The starting design was a helical minibinder of 71 residues, modelled against a DUF3794 domain-containing protein from Bacilli. Every structure and outcome described here was computed, and none was measured.

Target sequence: MVNGTVPPTTTFAPGCPVANPQTCCQIVVEFKTQLVPPALDLGEDTIRNVNVEVVGPVIEGVCPEKVIVCGKVRKTFEYTAVLDNGMTMINTITDERPFQCVIDRDDANAGDQFEVVGSAVLCKGMPRVQNSGEHKGPNDTTVTVFWKVLEKDIIKVCIRKVIPE

Starting binder sequence: SPYSEEFFEAIFDFIKDNVKKLSDKEIFSILAFILRESREAIPRLFVAIQDLSAEDYARILRIYRQVRRAQ

A model of the two together, with the target as the first chain:
Amino acid sequence: MVNGTVPPTTTFAPGCPVANPQTCCQIVVEFKTQLVPPALDLGEDTIRNVNVEVVGPVIEGVCPEKVIVCGKVRKTFEYTAVLDNGMTMINTITDERPFQCVIDRDDANAGDQFEVVGSAVLCKGMPRVQNSGEHKGPNDTTVTVFWKVLEKDIIKVCIRKVIPE
Amino acid sequence: SPYSEEFFEAIFDFIKDNVKKLSDKEIFSILAFILRESREAIPRLFVAIQDLSAEDYARILRIYRQVRRAQ
Repeated sequence: MVNGTVPPTTTFAPGCPVANPQTCCQIVVEFKTQLVPPALDLGEDTIRNVNVEVVGPVIEGVCPEKVIVCGKVRKTFEYTAVLDNGMTMINTITDERPFQCVIDRDDANAGDQFEVVGSAVLCKGMPRVQNSGEHKGPNDTTVTVFWKVLEKDIIKVCIRKVIPE
Repeated sequence: SPYSEEFFEAIFDFIKDNVKKLSDKEIFSILAFILRESREAIPRLFVAIQDLSAEDYARILRIYRQVRRAQ
């Protein structure tokens, strides 16, 4: 039986079944990053060069009809830091958040083995600065700074079942 | 970008040497040029000019925000 369920407009699609199919989960990961020292307000240039990657996705567990994947998302970005004495410098920060996602698999049972076959960052959200305040800037000027940045990313992780020889 | 990093450093020096002689419109045009030709030079600009007086630094920062709104 190649197809057990057909929508009203779907024709039966003859052909070879896909051997050892891969399936994926997609999840939103939110970064709430503290900025210490705080970021100089440069408008849209306050947070720059955002790079986001999925790190070390692995199979955490296999349950009946479910596979649990975990890993980390690593974000690196640049901002202009305002130091306590008012001087500024360009600062680079790396932040990490753990994630877990669940993938439904009819062919999963406890003890079965699955593997991660790939991952991707599908979408990087626009960073949103928060916790504004006034701060001493260069030569005792007063500048606007932000102490926090929020950013959301969509990631995808794909798995397949390990087939014994 | 066809412009070297040394070219932008020279622009930063020009701004520092002439900030009191330049009109707001002239500063706006220079900042808009930097932003258009090398956005990465903008953070370097604000580091380079931090030895200016509080008044001059704040003025350039204010004009830069105006440049961003116009973009």

The binder met the target with its third helix, its fourth helix and the loop between them. At one end of the interface, binder R39, R65 and R68 formed salt bridges with an acidic target loop carrying D41, E44 and D45, and binder Y64 hydrogen bonded to target D45. Along the third helix, binder P43 lay against target R48 and I90, binder F46 against target L42, and binder V47 against target I90. In the connecting loop, binder Q50 hydrogen bonded to target T88, while the backbone of binder D51 and L52 bonded to target N139. Binder A54 and Y57, on the fourth helix, rested on the target patch formed by P138 and T141.

Each design below was made by mutating the binder in the reference, meaning the best design up to that point, and was compared with it.

## Design 1: R39Y

R39Y was predicted to weaken binding. Binder R39, on the third helix, had formed a salt bridge with target D45 and a hydrogen bond to the backbone of target E44. With tyrosine there, the complex could not be modelled reliably. Tyrosine has no positive charge and is less flexible than arginine, so it was probably a poor partner for this acidic loop. The starting design remained the reference.

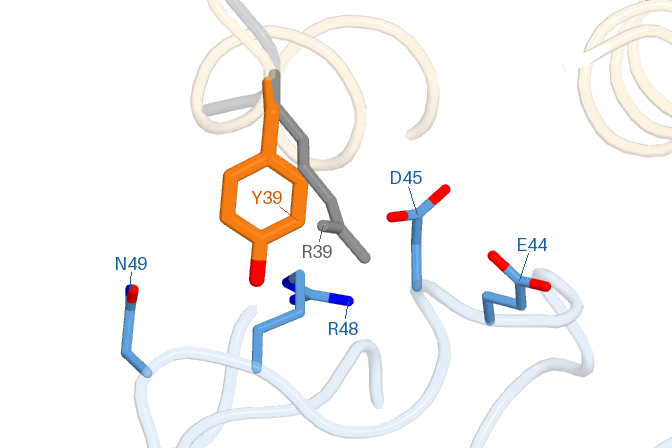
R39Y is shown near target E44, D45 and R48, with the old side chain in gray, the new one in orange and the target's residues in blue. In every panel, a dashed line is a polar contact in that particular model; only those that persist from model to model count as bonds in the text.

## Design 2: L52I + R65N

L52I + R65N left the predicted binding about where it was. Binder position 52, in the loop, bonded to target N139 through its backbone, which isoleucine did as well as leucine. On the fourth helix, N65 gave up the salt bridge and hydrogen bond that arginine had made with target D41, and some neighboring contacts shifted. The link to target D41 therefore seemed dispensable, although opposing effects of the two mutations could not be excluded. Neither was kept.

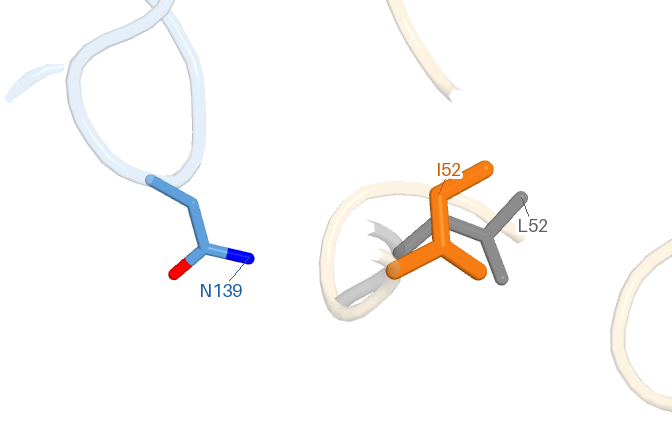
L52I is shown beside target N139.

## Design 3: E40P

E40P came out ahead in the prediction. Binder E40, early in the third helix, had made no lasting contact with the target, whereas proline lay against target R48, taking over that contact from binder P43. The backbone of P43 now hydrogen bonded to target T80, binder R44 reached target I90, and binder V47 reached target T88. Backbone hydrogen bonds involving target E44 and binder D51 were lost.

Replacing a glutamate near an acidic stretch of the target with a compact, uncharged residue may have let the helix settle better against the target's strands. E40P became part of the reference.

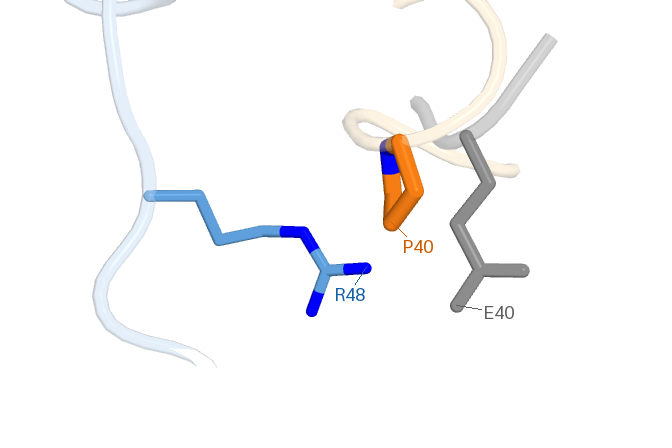
E40P is shown with target R48.

## Design 4: I42S + Y57K

I42S + Y57K ranked far lower than the reference. Binder I42, on the third helix, had only grazed target L42 and D45, while binder Y57 had rested on target P138. The mutant gave no dependable model of the complex. Both mutations exchanged a large, mostly nonpolar side chain for a polar one, which could have harmed the interface or the binder's own core. The loss could not be assigned to either alone, and both were discarded.

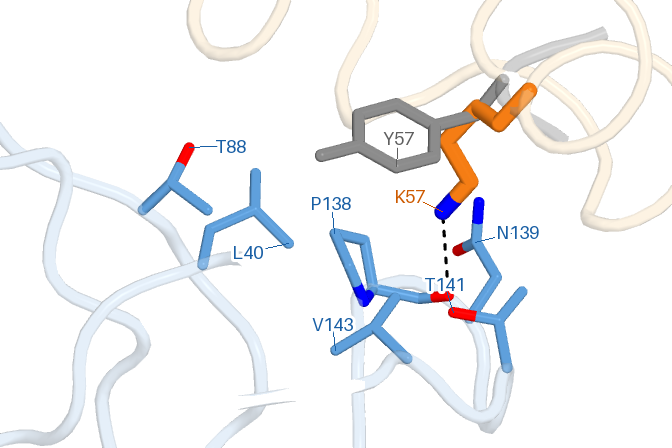
Y57K is shown among target L40, T88, P138, T141 and V143.

## Design 5: D51S + A54T

D51S + A54T was computed to be strongly unfavorable. Binder D51, in the loop, had been in slight contact with target N139, and binder A54, early in the fourth helix, with target N139 and T141. After the mutations, the binder's placement was uncertain. Threonine branches close to the backbone and may have needed more room than alanine's site offered, but this design alone could not separate the two changes. The reference stayed as it was.

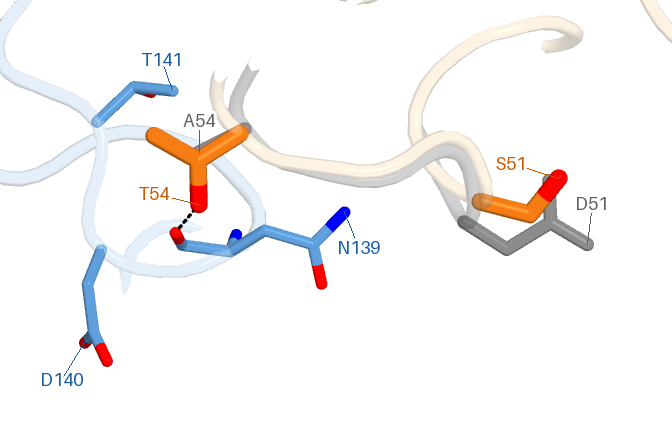
A54T and D51S are shown near target N139, D140 and T141.

## Design 6: Y57R

Y57R was predicted to weaken binding greatly. It removed the aromatic ring that had lain on target P138, and no trustworthy arrangement of the two proteins emerged. Aromatic faces fit well against proline rings, while a charged side chain is costly to shield from water without a partner. The result suggested that lysine at this position could have been enough to explain design 4. Tyrosine stayed in the reference.

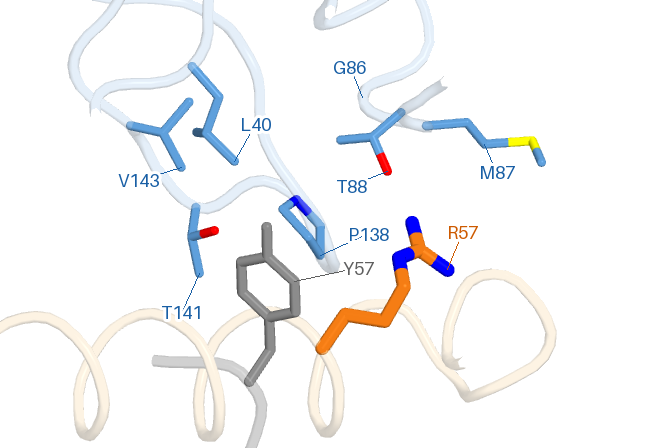
Y57R is shown with target L40, M87, T88, P138, T141 and V143.

## Design 7: Y57F

With Y57F, the design ranked far higher. Phenylalanine kept the contact with target P138 and also reached target T141. Elsewhere, binder R39 regained its hydrogen bond to the backbone of target E44 and lay against target D45, and the backbone of binder Q50 bonded to target N139.

The only chemical difference was the removal of a hydroxyl group, for which no hydrogen bond to the target had been seen. Together with the lysine and arginine designs, this implied a site that preferred a nonpolar ring to polar or charged groups. Y57F was carried forward alongside E40P.

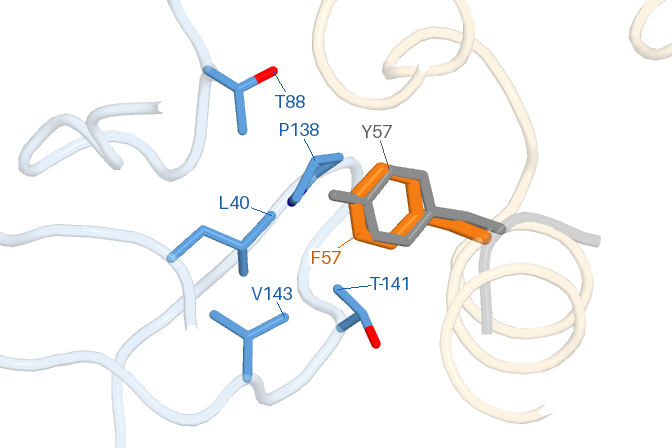
Y57F is shown among target L40, T88, P138, T141 and V143.

## Design 8: L35M + A58L

L35M + A58L was predicted to strengthen binding. Binder position 35, on the second helix, only brushed target D45 as either leucine or methionine. On the fourth helix, L58 made full contact with target T141, which alanine had hardly reached. Binder I42 and Y64 came to lie against target D45, and binder R68 against target L42. In exchange, binder A54 drew back from target T141, binder R39 lost its bond to the backbone of target E44, and binder R68 lost its salt bridge with target D45.

A longer side chain at position 58 was a plausible source of the gain, but neither mutation was tested alone. Both entered the reference.

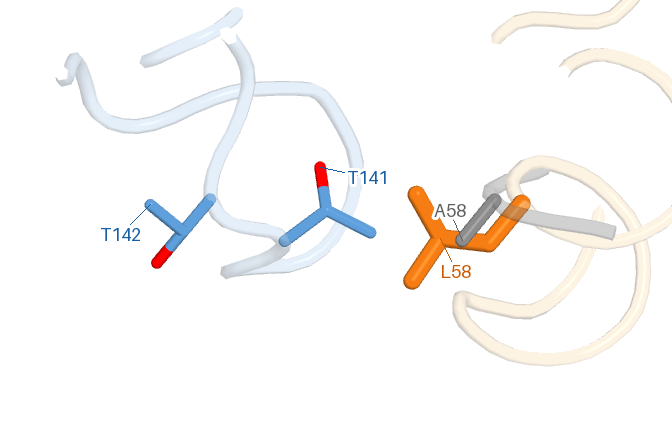
A58L is shown beside target T141 and T142.

## Design 9: M35F

M35F came out behind in the prediction. Like methionine, phenylalanine was only in marginal contact with target D45, but binder R39 and I42 no longer lay against that residue. Binder R65 bonded to target D41 again, which did not make up the difference. The bulky, rigid ring may have displaced its neighbors where leucine or methionine had fitted. M35 was retained.

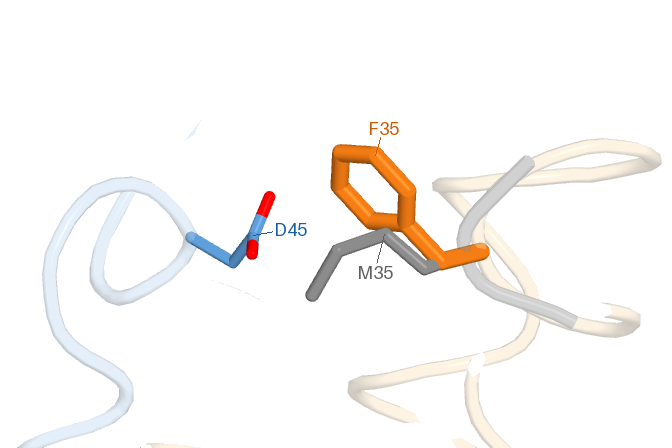
M35F is shown near target D45.

## Design 10: A54I

A54I ranked much lower. Alanine had sat just within reach of target N139 and T141, and with isoleucine the binder could not be placed with confidence. Isoleucine, like the threonine in design 5, branches near the backbone. Both results fitted a tight spot with little room for a larger side chain, so light contact had probably not meant spare space. The reference kept A54.

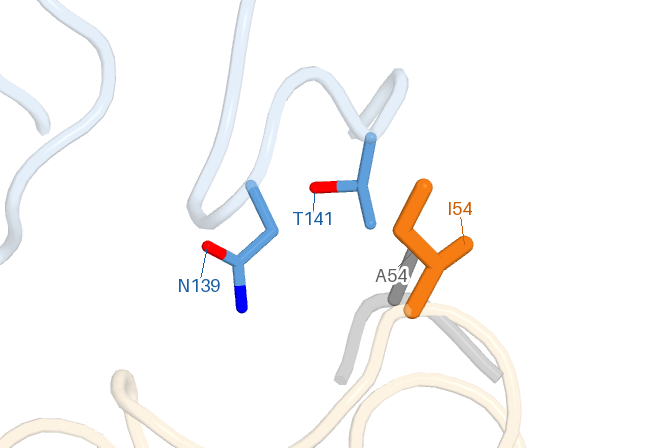
A54I is shown with target N139 and T141.

## Design 11: L52A

L52A made no appreciable difference to the prediction. The backbone hydrogen bond from binder position 52 to target N139 survived the loss of most of the side chain. As with isoleucine in design 2, this loop position appeared to contribute mainly through its backbone. The reference was unchanged.

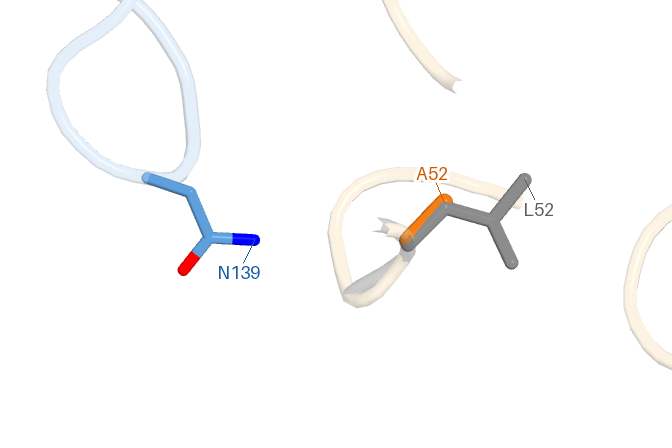
L52A is shown next to target N139.

## Design 12: F46L + L52M

F46L + L52M fell far behind in the prediction. Binder F46, on the third helix, had covered target L40 and L42 and made a backbone hydrogen bond to target T88. Leucine kept only the contact with target L42. Binder I42, P43 and R44 also lost their contacts with target D45, T80 and I90, respectively, though binder R68 gained some at the acidic loop.

M52 kept the backbone bond to target N139, and that position had already tolerated other residues. The smaller side chain at position 46 was thus the likelier cause, although it was not tested alone. Neither mutation was adopted.

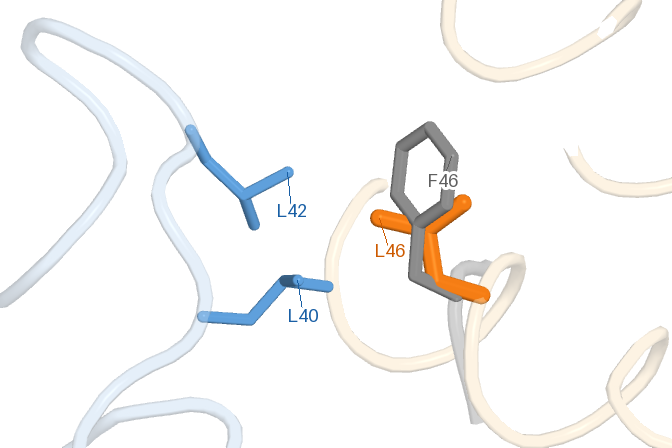
F46L is shown against target L40 and L42.

## Design 13: F46W

F46W ranked level with the reference. Tryptophan reproduced the contacts of phenylalanine, covering target L40 and L42 and keeping the backbone bond to target T88. Set beside design 12, this suggested that the site needed a side chain broad enough to span both target leucines, with no benefit from further bulk. F46 stayed.

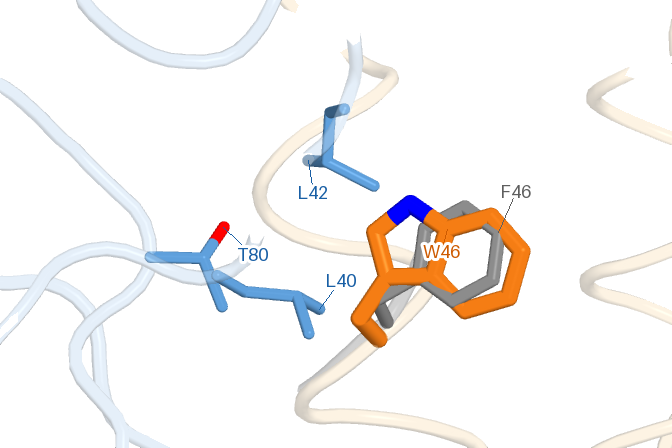
F46W is shown with target L40, L42 and T80.

## Design 14: L58Q

L58Q was computed to be roughly neutral. Where leucine had made nonpolar contact with target T141, glutamine hydrogen bonded to that residue and to the backbone of target T142. Binder A54 also moved closer to target T141. Threonine offers both a methyl and a hydroxyl group, which may explain why either kind of partner served. New hydrogen bonds need not bring a net gain, since they replace bonds to water. The reference kept L58.

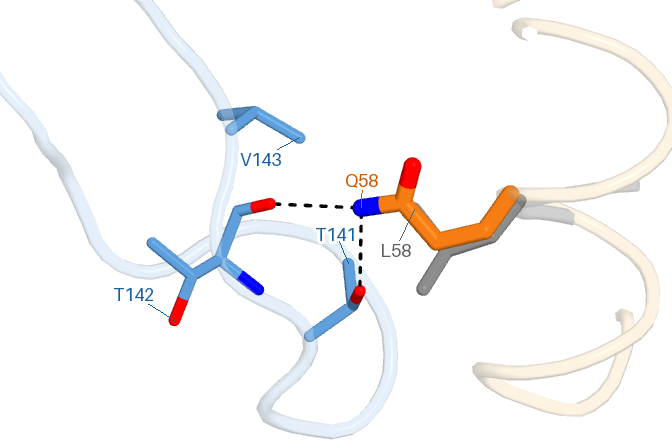
L58Q is shown beside target T141, T142 and V143.

## Design 15: P40A

Predicted binding was essentially unchanged by P40A. Alanine only skimmed target R48, where proline had rested against it. That contact therefore seemed to matter little, and the gain in design 3 may have owed more to removing glutamate than to the proline ring itself. P40 remained in place.

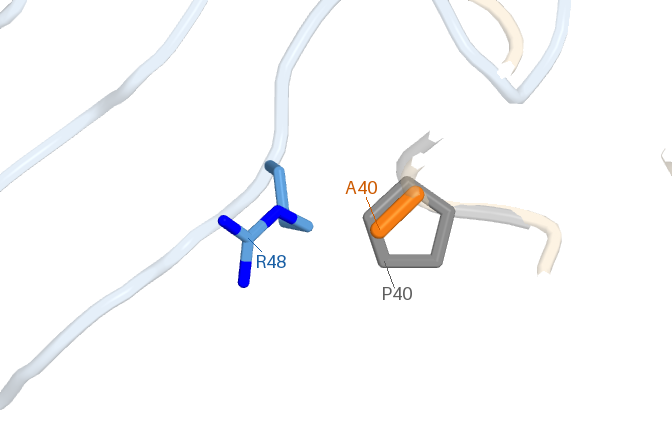
P40A is shown near target R48.

## Design 16: D51S

D51S came out even with the reference. Serine, like aspartate, stayed at the fringe of target N139, and the loss of contact between binder R68 and target L42 had no evident cost. This pointed to A54T as the damaging mutation in design 5, though the reference had changed since then. D51S was not carried forward.

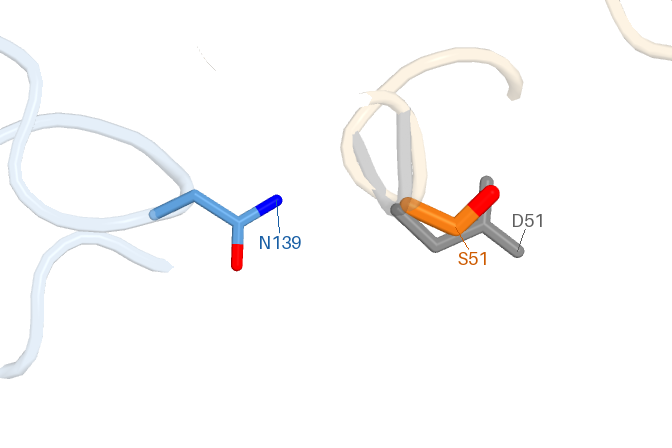
D51S is shown with target N139.

## Design 17: Q50F

Q50F was predicted to weaken binding sharply. Binder Q50 had lain against target M87, T88 and P138, hydrogen bonded to both the side chain and backbone of T88, and bonded through its own backbone to target N139. Phenylalanine still touched target M87 and P138 but made none of these hydrogen bonds. A ring cannot stand in for glutamine's amide, and it probably left polar groups on the target strand without a partner. Q50 was retained.

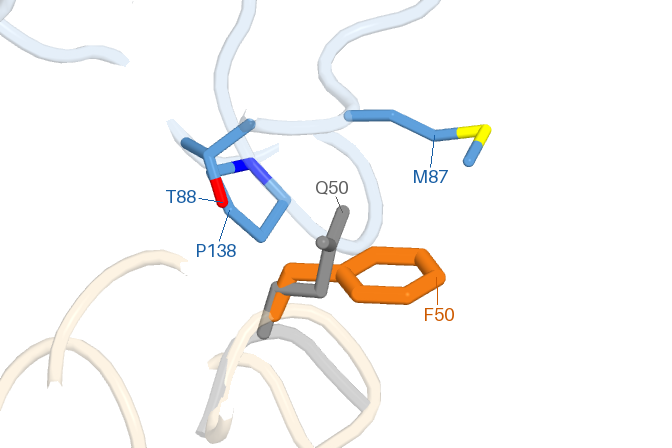
Q50F is shown among target M87, T88 and P138.

## Design 18: S53T

S53T ranked neither higher nor lower. Binder position 53, in the loop, had only a glancing contact with target N139 as either serine or threonine. The added methyl group apparently neither reached anything useful nor got in the way, and the reference stood.

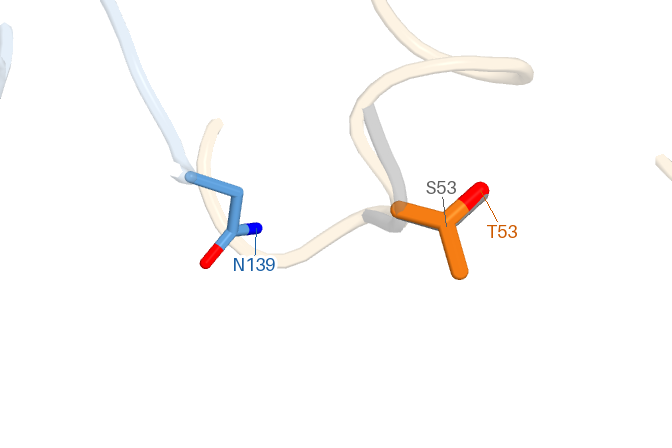
S53T is shown beside target N139.

## Design 19: V47I

V47I was computed to be highly unfavorable. Isoleucine touched the same target residues as valine, namely T88, M89 and I90, but other contacts along the third helix changed. Binder P43 lost its backbone bond to target T80 and replaced binder P40 against target R48, and binder I42 lost contact with target D45. One extra carbon in an already snug site may have levered the helix out of position. The reference kept V47.

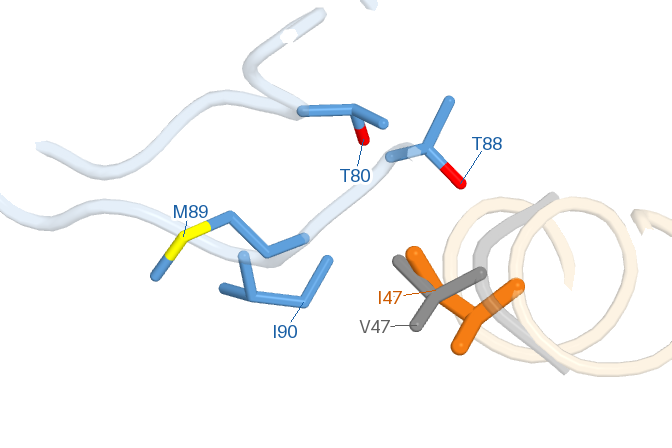
V47I is shown with target T80, T88, M89 and I90.

## The final design

The best design overall was design 8, carrying L35M + E40P + Y57F + A58L. It ranked far higher than the starting design, and its interface was modelled with confidence.

Final binder sequence: SPYSEEFFEAIFDFIKDNVKKLSDKEIFSILAFIMRESRPAIPRLFVAIQDLSAEDFLRILRIYRQVRRAQ

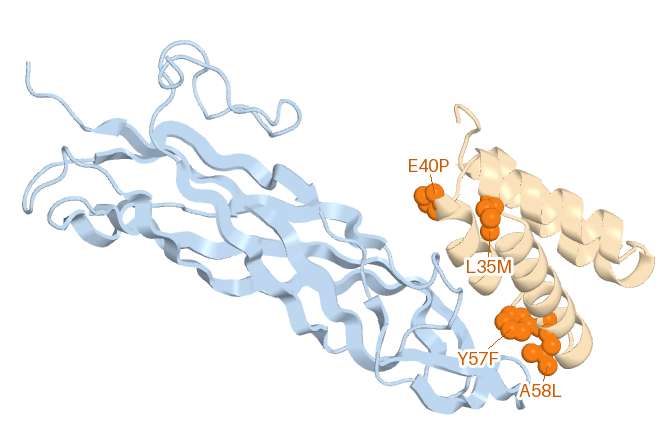
The whole final complex is shown with the target in pale blue, the binder in pale orange and the side chains that differ from the start as orange spheres.

## What the predictions favored

At the center of the interface, the predictions favored a close fit in both shape and chemistry. They called for a large aromatic at binder position 46 to span target L40 and L42, valine at 47 against target T88, M89 and I90, and glutamine at 50 to hydrogen bond with target T88. Phenylalanine at binder position 57, over target P138, gave the largest predicted gain from one step.

At the acidic target loop, they favored arginine at binder position 39, paired with target D45. Binder Y64 and R68 also engaged this loop but were never varied, while the salt bridge from binder R65 appeared optional. Binder position 40 did well with proline or alanine, and position 58 with leucine or glutamine reaching target T141. Binder loop positions 51 to 53 tolerated the conservative or smaller replacements tried.

The predictions argued against positive charge at binder position 57, an aromatic in place of R39 or Q50, and probably a smaller side chain at 46. They also disfavored added bulk where the fit seemed tight, so a binder for this target would be expected to fare better with methionine than phenylalanine at 35, with valine than isoleucine at 47, and with alanine than a branched residue at 54.